Side-chain swaps in a minibinder against a MarR family regulator

The target is a MarR family transcriptional regulator from Polynucleobacter.

Target sequence: MLEYLSKIDKARSINKSYHLNDRQVLILDYICEKYLTNKACHVKEIILLKTVGSQATLHAVTKELARLDLIKVGIDSVDNRIKNVLPTSLALKRLKTLVAIFMDSP

Starting binder sequence: MSEEEKREMRYQQFLKILKFVALLNGVSEKEADDFAKEVMKRYKDPDFRRSLSQFIVNFFKRKLSQ

The two are predicted to dock like this:
Amino acid sequence: MLEYLSKIDKARSINKSYHLNDRQVLILDYICEKYLTNKACHVKEIILLKTVGSQATLHAVTKELARLDLIKVGIDSVDNRIKNVLPTSLALKRLKTLVAIFMDSP
Amino acid sequence: MSEEEKREMRYQQFLKILKFVALLNGVSEKEADDFAKEVMKRYKDPDFRRSLSQFIVNFFKRKLSQ
């Protein structure tokens, strides 16, 4: 019990140190997952994640993640109506830190 | 936001961390999804929760040694 609670608390502390609330964590992790699985991630897909929040809220989350330098938003080179979203090296560092917490034996 | 919504978001966060653990250990996306779901099924058992880190380490140690 203590080991498990300690790792969950450490993971929450890491996210807090990146200035992330729960909704921002969910969206950042969605973006990171797409990147790690070699799938495109578009702003349109993010704002339609209704289980996480309203479209207006998810637009605001996307803007804040960019302000925090955790994602980069770019216009697609083929179709300029598409906005591509990629995690930054800072976001990938956070992700590896989280994984290390759960792989670290007591 | 309601307490239920906070609890659901934190459940989804934990599920995603487990998927990342699997993906960074080199398994396929399907295998990573299956691993995360299996841990979350067993997570409801207090005895399992006490040994979660060791379970994760042993699971991937055995898989990598094949």

All structures and binding changes are computed predictions, not laboratory measurements.

(1) The variant that swaps binder Leu24 to Glu and Arg50 to Leu is predicted to perform far worse than the starting design, the first incumbent. Leu24, in helix 1, lies against target Leu36 and Val99, and Arg50, in helix 3, against target Met1. The variant cannot be placed reliably on the target, so neither swap can be singled out.

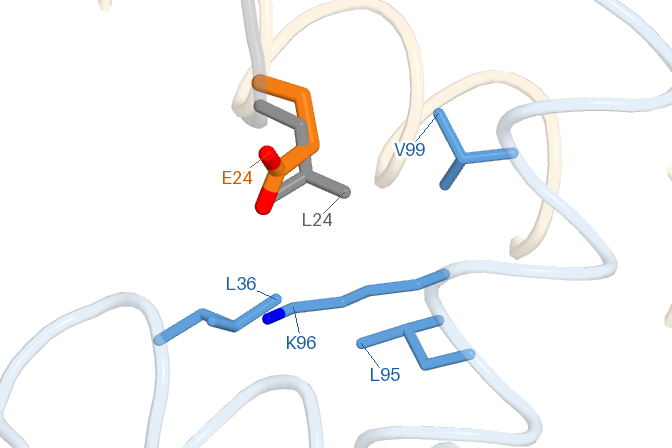
Leu24 to Glu beside target Leu36, Leu95, Lys96 and Val99, with the old side chain gray, the new one orange and target residues blue. Each close-up shows one of several predicted models, with close polar atoms joined by dashes; the text goes by what most predictions agree on, which may be fewer bonds.

(2) With Leu24 to Trp and Gln54 to Leu in place, predicted binding is about the same as for the incumbent, which stays. The indole keeps target Val99 and trades Leu36 for Leu95 and Lys96, suggesting room for a larger hydrophobic group. Binder position 54 makes no lasting contact either way.

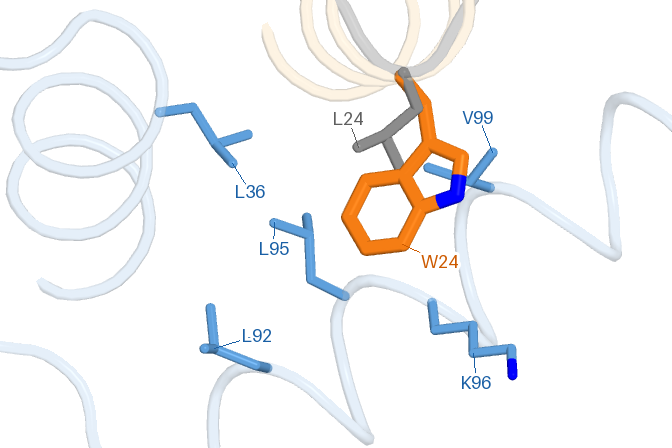
Leu24 to Trp near target Leu36, Leu95, Lys96 and Val99.

(3) Phe20 to Tyr with Glu29 to Asp yields a binder expected to grip far less firmly. Phe20 nestles among target Asp29, Cys32, Glu33, Leu36 and Leu95, while binder Glu29, in helix 2, forms a salt bridge with target Lys39. No dependable complex emerges, though burying a hydroxyl is one possible cost.

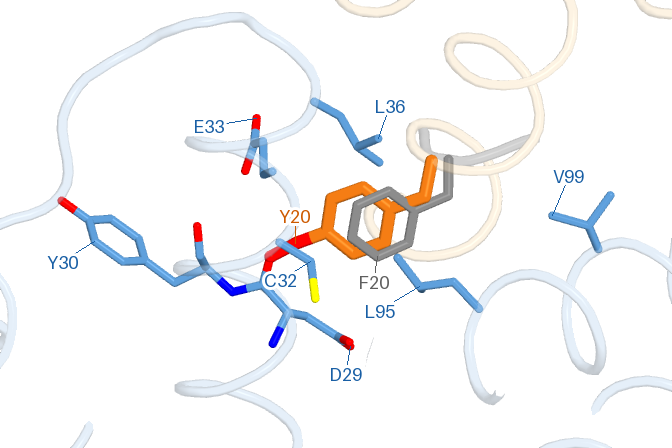
Phe20 to Tyr among target Asp29, Cys32, Glu33, Leu36 and Leu95.

(4) The modeled complex suggests that Tyr43 to Arg tightens binding, and this variant becomes the incumbent. Both side chains reach from helix 2 to target Tyr4. Binder Arg49 gains a backbone hydrogen bond with that tyrosine, and binder Asp33 no longer sits near the like-charged target Glu33. These shifts may outweigh the hydrogen bond lost between binder Ser53 and target Lys7.

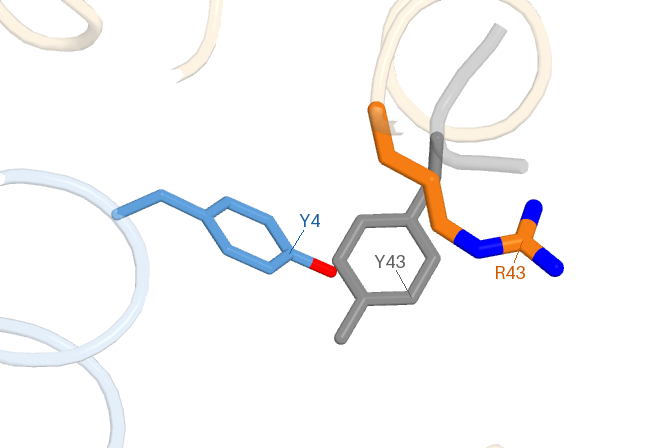
Tyr43 to Arg beside target Tyr4.

(5) The Ile17 to Asn and Glu29 to Ala variant is predicted to perform far worse than the incumbent. Ile17 rests on target Phe102, a poor partner for a polar amide, and alanine cannot keep the salt bridge to target Lys39. Either could matter, but the variant's placement is too uncertain to tell.

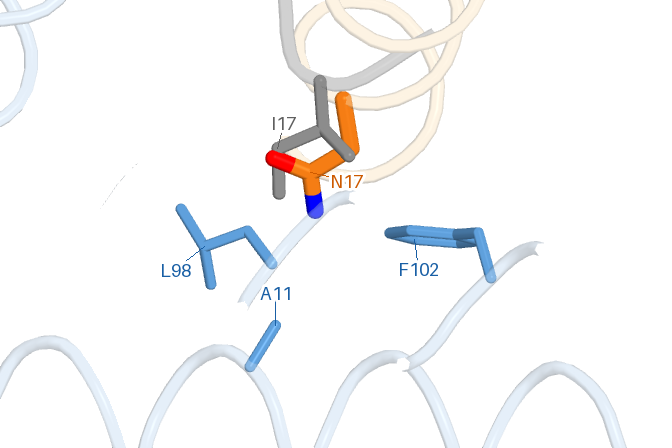
Ile17 to Asn near target Ala11, Leu98 and Phe102.

(6) With Lys19 to Arg and Arg43 to Asp, computed binding is much weaker. Arg19 keeps the salt bridge to target Glu33 but loses lysine's packing there. Asp43 hydrogen bonds to target Tyr4 instead of lying against it, and binder Arg49 also stops packing on that ring. The polar links may not repay the lost close contact.

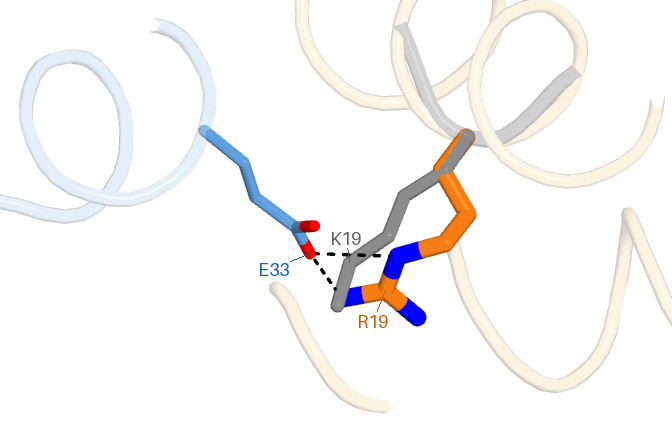
Lys19 to Arg beside target Glu33.

(7) Ile17 to Leu with Phe20 to Leu yields a far looser predicted grip. Leu17 adds target Leu98, while the smaller Leu20 gives up target Cys32 and Leu36. Farther away, target Tyr4 gains binder Ile56 but loses its contact with binder Arg43 and its backbone bond to binder Arg49, so the cost may lie in how the whole binder sits.

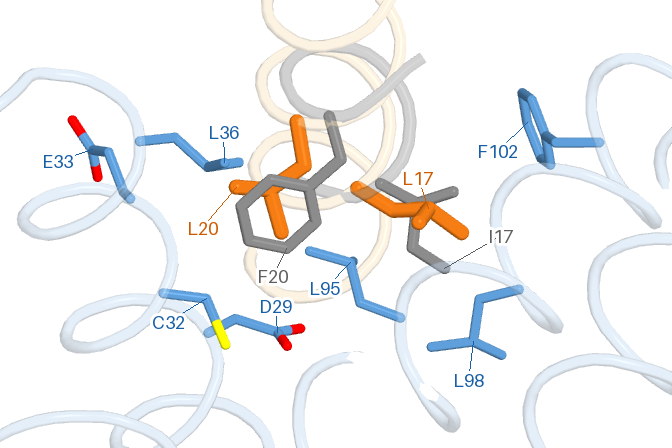
Phe20 to Leu and Ile17 to Leu near target Cys32, Leu36, Leu98 and Phe102.

(8) The modeled complex suggests that Lys16 to Arg greatly loosens binding. The salt bridge from helix 1 to target Glu33 survives, but packing against that glutamate does not. Binder Leu24, Arg43 and Ile56 also lose target Leu95, Tyr4 and Met103, respectively. In this background, the bulkier guanidinium may shift the binder.

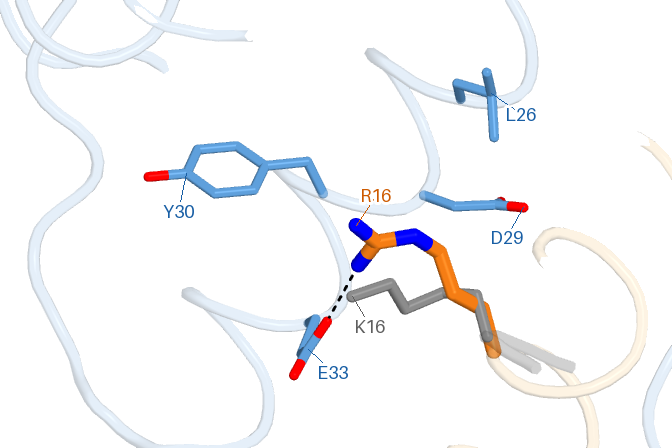
Lys16 to Arg near target Leu26, Asp29, Tyr30 and Glu33.

(9) The Leu18 to His and Leu52 to Phe variant is predicted to perform better and becomes the incumbent. Leu18 has no steady partner, whereas His18 hydrogen bonds to target Tyr4 and touches both it and Phe102. Binder Phe52, in helix 3, keeps those two aromatic partners and adds packing on target Glu3 and Lys7. The new rings appear to take over from binder Phe14, which leaves the aromatic pair, but their separate shares are unknown.

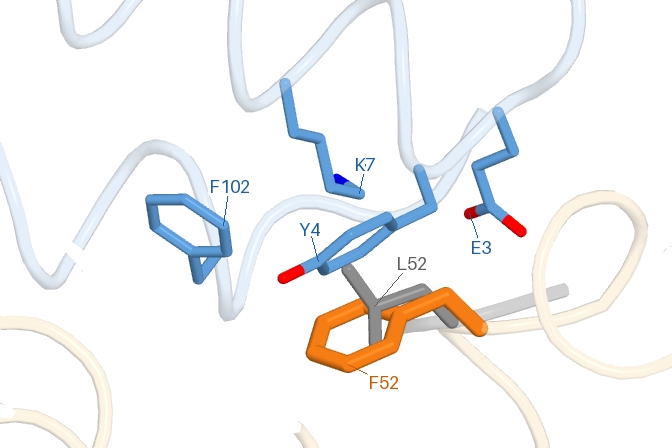
Leu52 to Phe among target Glu3, Tyr4, Lys7 and Phe102.

(10) With Phe14 to Tyr in place, predicted binding is about the same, and the incumbent stays. The ring remains on target Ile8, and a hydrogen bond replaces its packing against target Arg12, apparently an even trade.

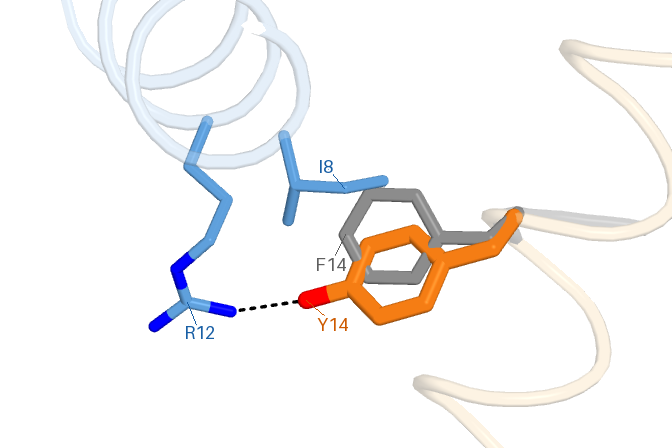
Phe14 to Tyr beside target Ile8 and Arg12.

(11) Leu24 to Glu with Arg49 to Glu yields a binder expected to grip far less firmly. Arg49 lies along target Leu2, Tyr4 and Leu5, with backbone bonds to target Glu3 and Tyr4. Both swaps bring acids to largely hydrophobic contacts, one near a target glutamate, but without a reliable complex the cause stays open.

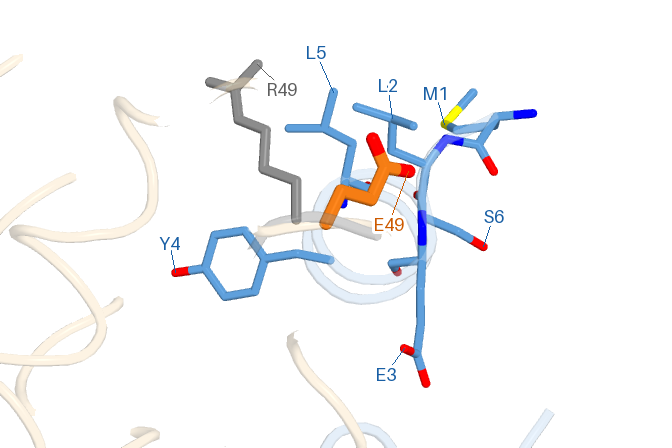
Arg49 to Glu, laid onto the earlier design's pose, beside target Met1 through Ser6.

(12) The modeled complex suggests that Phe20 to Leu with Arg49 to Gln tightens binding, and both are carried forward. Leu20 keeps all of phenylalanine's partners except target Leu36, and Gln49 keeps all of arginine's. Binder Gln12, Leu24 and Phe60 gain target Leu26, Leu95 and Met103, respectively, while some other contacts lapse. Leu20 also appears in variant 7, so its effect seems to depend on the surrounding sequence.

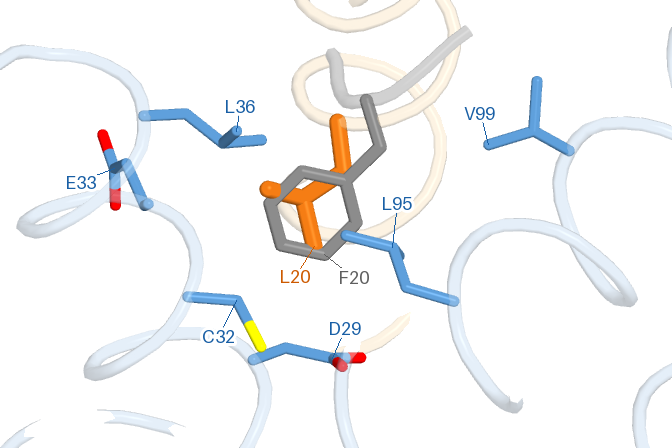
Phe20 to Leu among target Asp29, Cys32, Glu33, Leu36 and Leu95.

(13) The Gln13 to Met and Leu15 to Lys variant is predicted to perform on par with the incumbent and is not kept. Met13, in helix 1, holds target Val25 and adds Asp22 without evident benefit. Binder position 15 stays clear of the target.

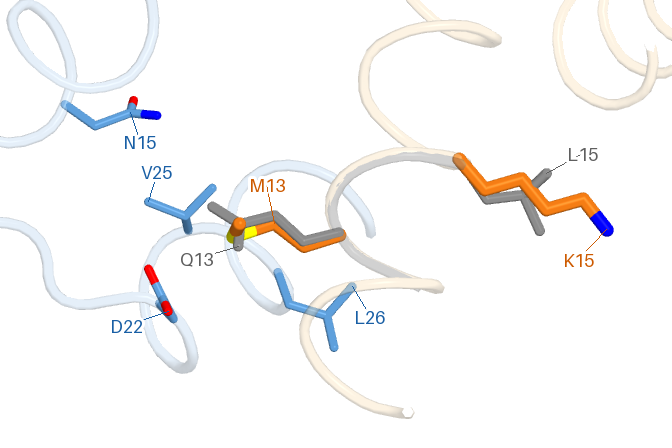
Gln13 to Met and Leu15 to Lys with target Asn15, Asp22, Val25 and Leu26.

(14) With Leu24 to Arg and Phe48 to His, computed binding is much weaker. Leu24 touches target Leu36, Leu95, Lys96 and Val99, of which arginine keeps only Val99. That loss is a plausible cause, although binder position 48, which has no steady target contact, could act through the fold.

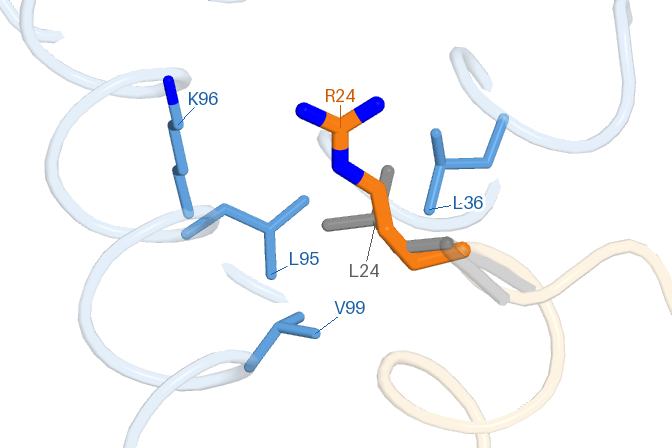
Leu24 to Arg near target Leu36, Leu95, Lys96 and Val99.

(15) Lys16 to Arg with Glu29 to Asp yields a binder expected to grip about as firmly, leaving the incumbent in place. The salt bridges to target Glu33 and Lys39 both persist. Arg16 shifts its packing from target Glu33 to Tyr30, and the shorter acid loses target Thr37. The contacts do not clearly explain why Arg16 is tolerated here and costly in variant 8.

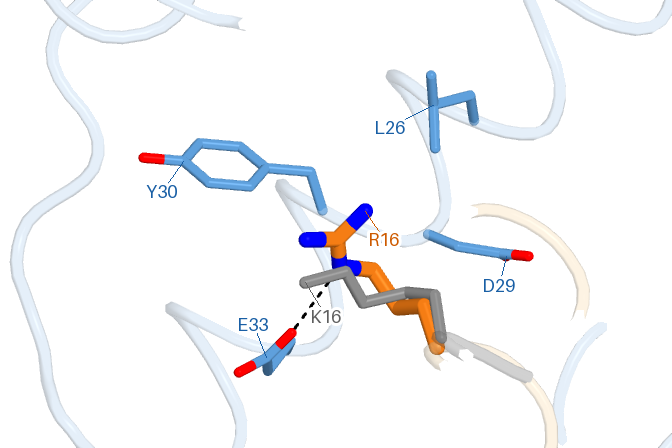
Lys16 to Arg beside target Asp29, Tyr30 and Glu33.

(16) The modeled complex suggests that Pro46 to Ile with Ile56 to Val leaves binding essentially unchanged, and neither is kept. In helix 3, Ile46 settles against target Leu2, which proline only grazes, and the smaller binder Val56 still reaches target Met103.

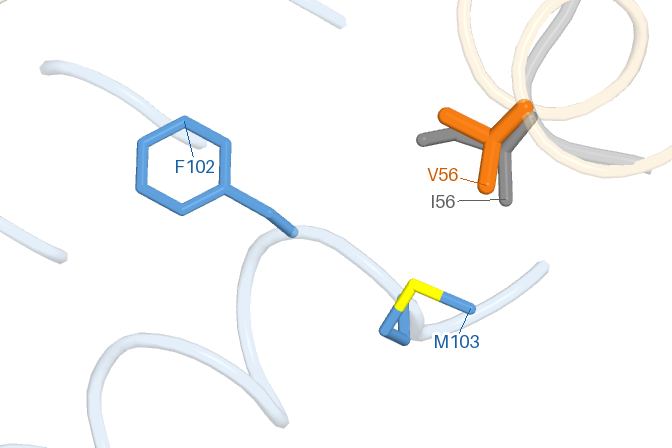
Ile56 to Val near target Phe102 and Met103.

(17) The Arg43 to Val and Gln49 to Met variant is predicted to perform worse than the incumbent. Val43 still meets target Tyr4, and binder Met49 retains glutamine's packing and backbone bonds. Both swaps remove polar groups, but the contacts do not explain the decline.

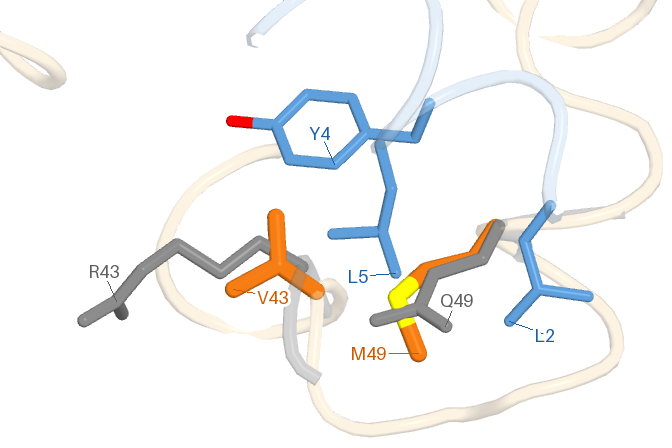
Gln49 to Met and Arg43 to Val beside target Leu2, Tyr4 and Leu5.

(18) With Leu24 to Glu and Arg43 to Met, predicted binding is about the same, and the incumbent stays. Glu24 loses target Lys96 but keeps Leu36, Leu95 and Val99, presumably through its methylene groups, and binder Met43 stays on target Tyr4. The losses in variants 1 and 11 may therefore reflect the partner swaps or the earlier backgrounds.

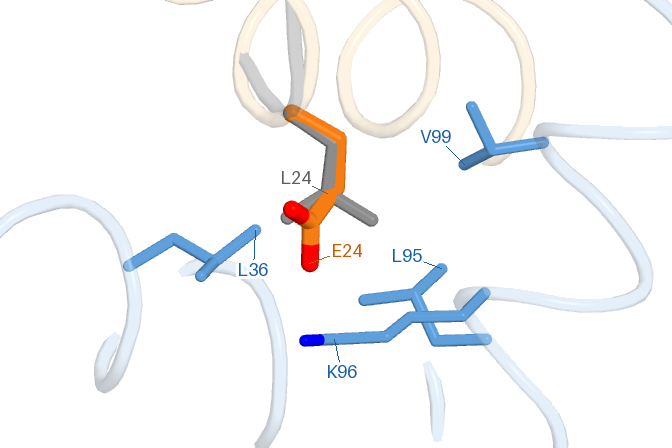
Leu24 to Glu among target Leu36, Leu95, Lys96 and Val99.

(19) His18 to Leu with Gln49 to Ser yields a far looser predicted grip. Leu18 keeps target Phe102 but neither touches nor hydrogen bonds to target Tyr4. The short Ser49 retains its backbone bonds yet loses packing on target Tyr4 and Leu5. Both swaps strip contact from the same tyrosine, a likely reason for the drop.

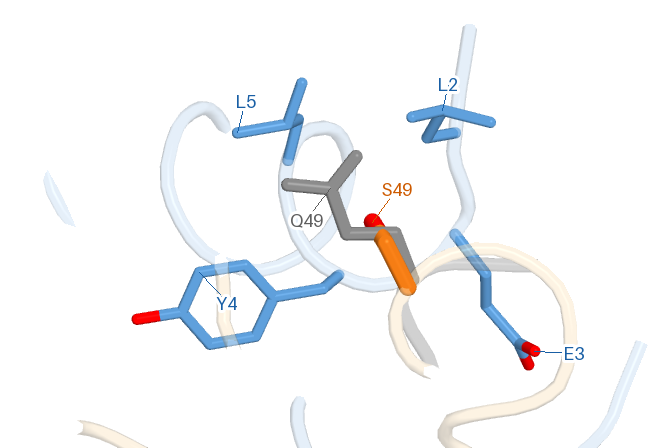
Gln49 to Ser beside target Leu2, Glu3, Tyr4 and Leu5.

The best design is variant 12, which carries Leu18 to His, Phe20 to Leu, Tyr43 to Arg, Arg49 to Gln and Leu52 to Phe. It is predicted to bind far better than the starting design, with a confidently modeled interface.

Final binder sequence: MSEEEKREMRYQQFLKIHKLVALLNGVSEKEADDFAKEVMKRRKDPDFQRSFSQFIVNFFKRKLSQ

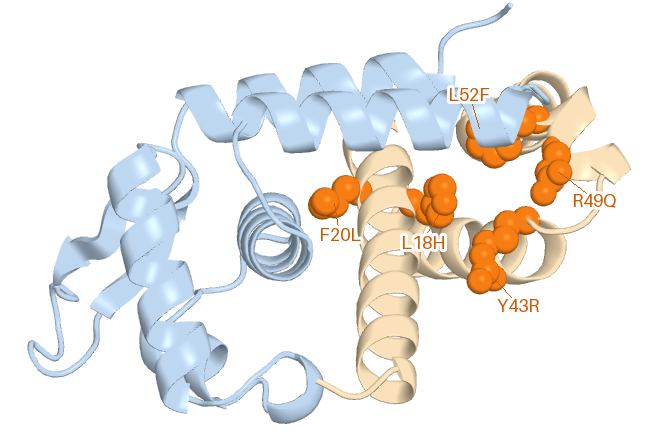
The whole final complex, with the target pale blue, the binder pale orange and side chains that differ from the start as orange spheres.

The predictions favor a binder that surrounds target Tyr4, since every improvement includes a swap at a position touching it. The preferred arrangement has a hydrogen-bonding ring at binder position 18 and an aromatic ring at 52, both also reaching target Phe102. Long side chains suit 43 and 49, as in Arg43 and Gln49, with the backbone of 49 bonded to target Glu3 and Tyr4. Only Arg43 is shown to help on its own.

Along helix 1, the favored design lays aliphatic side chains at 17, 20, 21, 23 and 24 across target Cys32, Leu36, Leu95, Leu98 and Val99, while binder Ile56 and Phe60 cover target Met103. Binder Lys16 and Lys19 pair with target Glu33, and an acid at binder position 29 pairs with target Lys39.

The predictions disfavor variants with Asn17, Tyr20 or Arg24, with short side chains at 43, or with Glu, Met or Ser at 49, although each warning comes from paired swaps. Arg16 and Glu24 are risky, being tolerated in one setting and not in others. Extra contacts from positions 13 and 46 bring no evident predicted gain.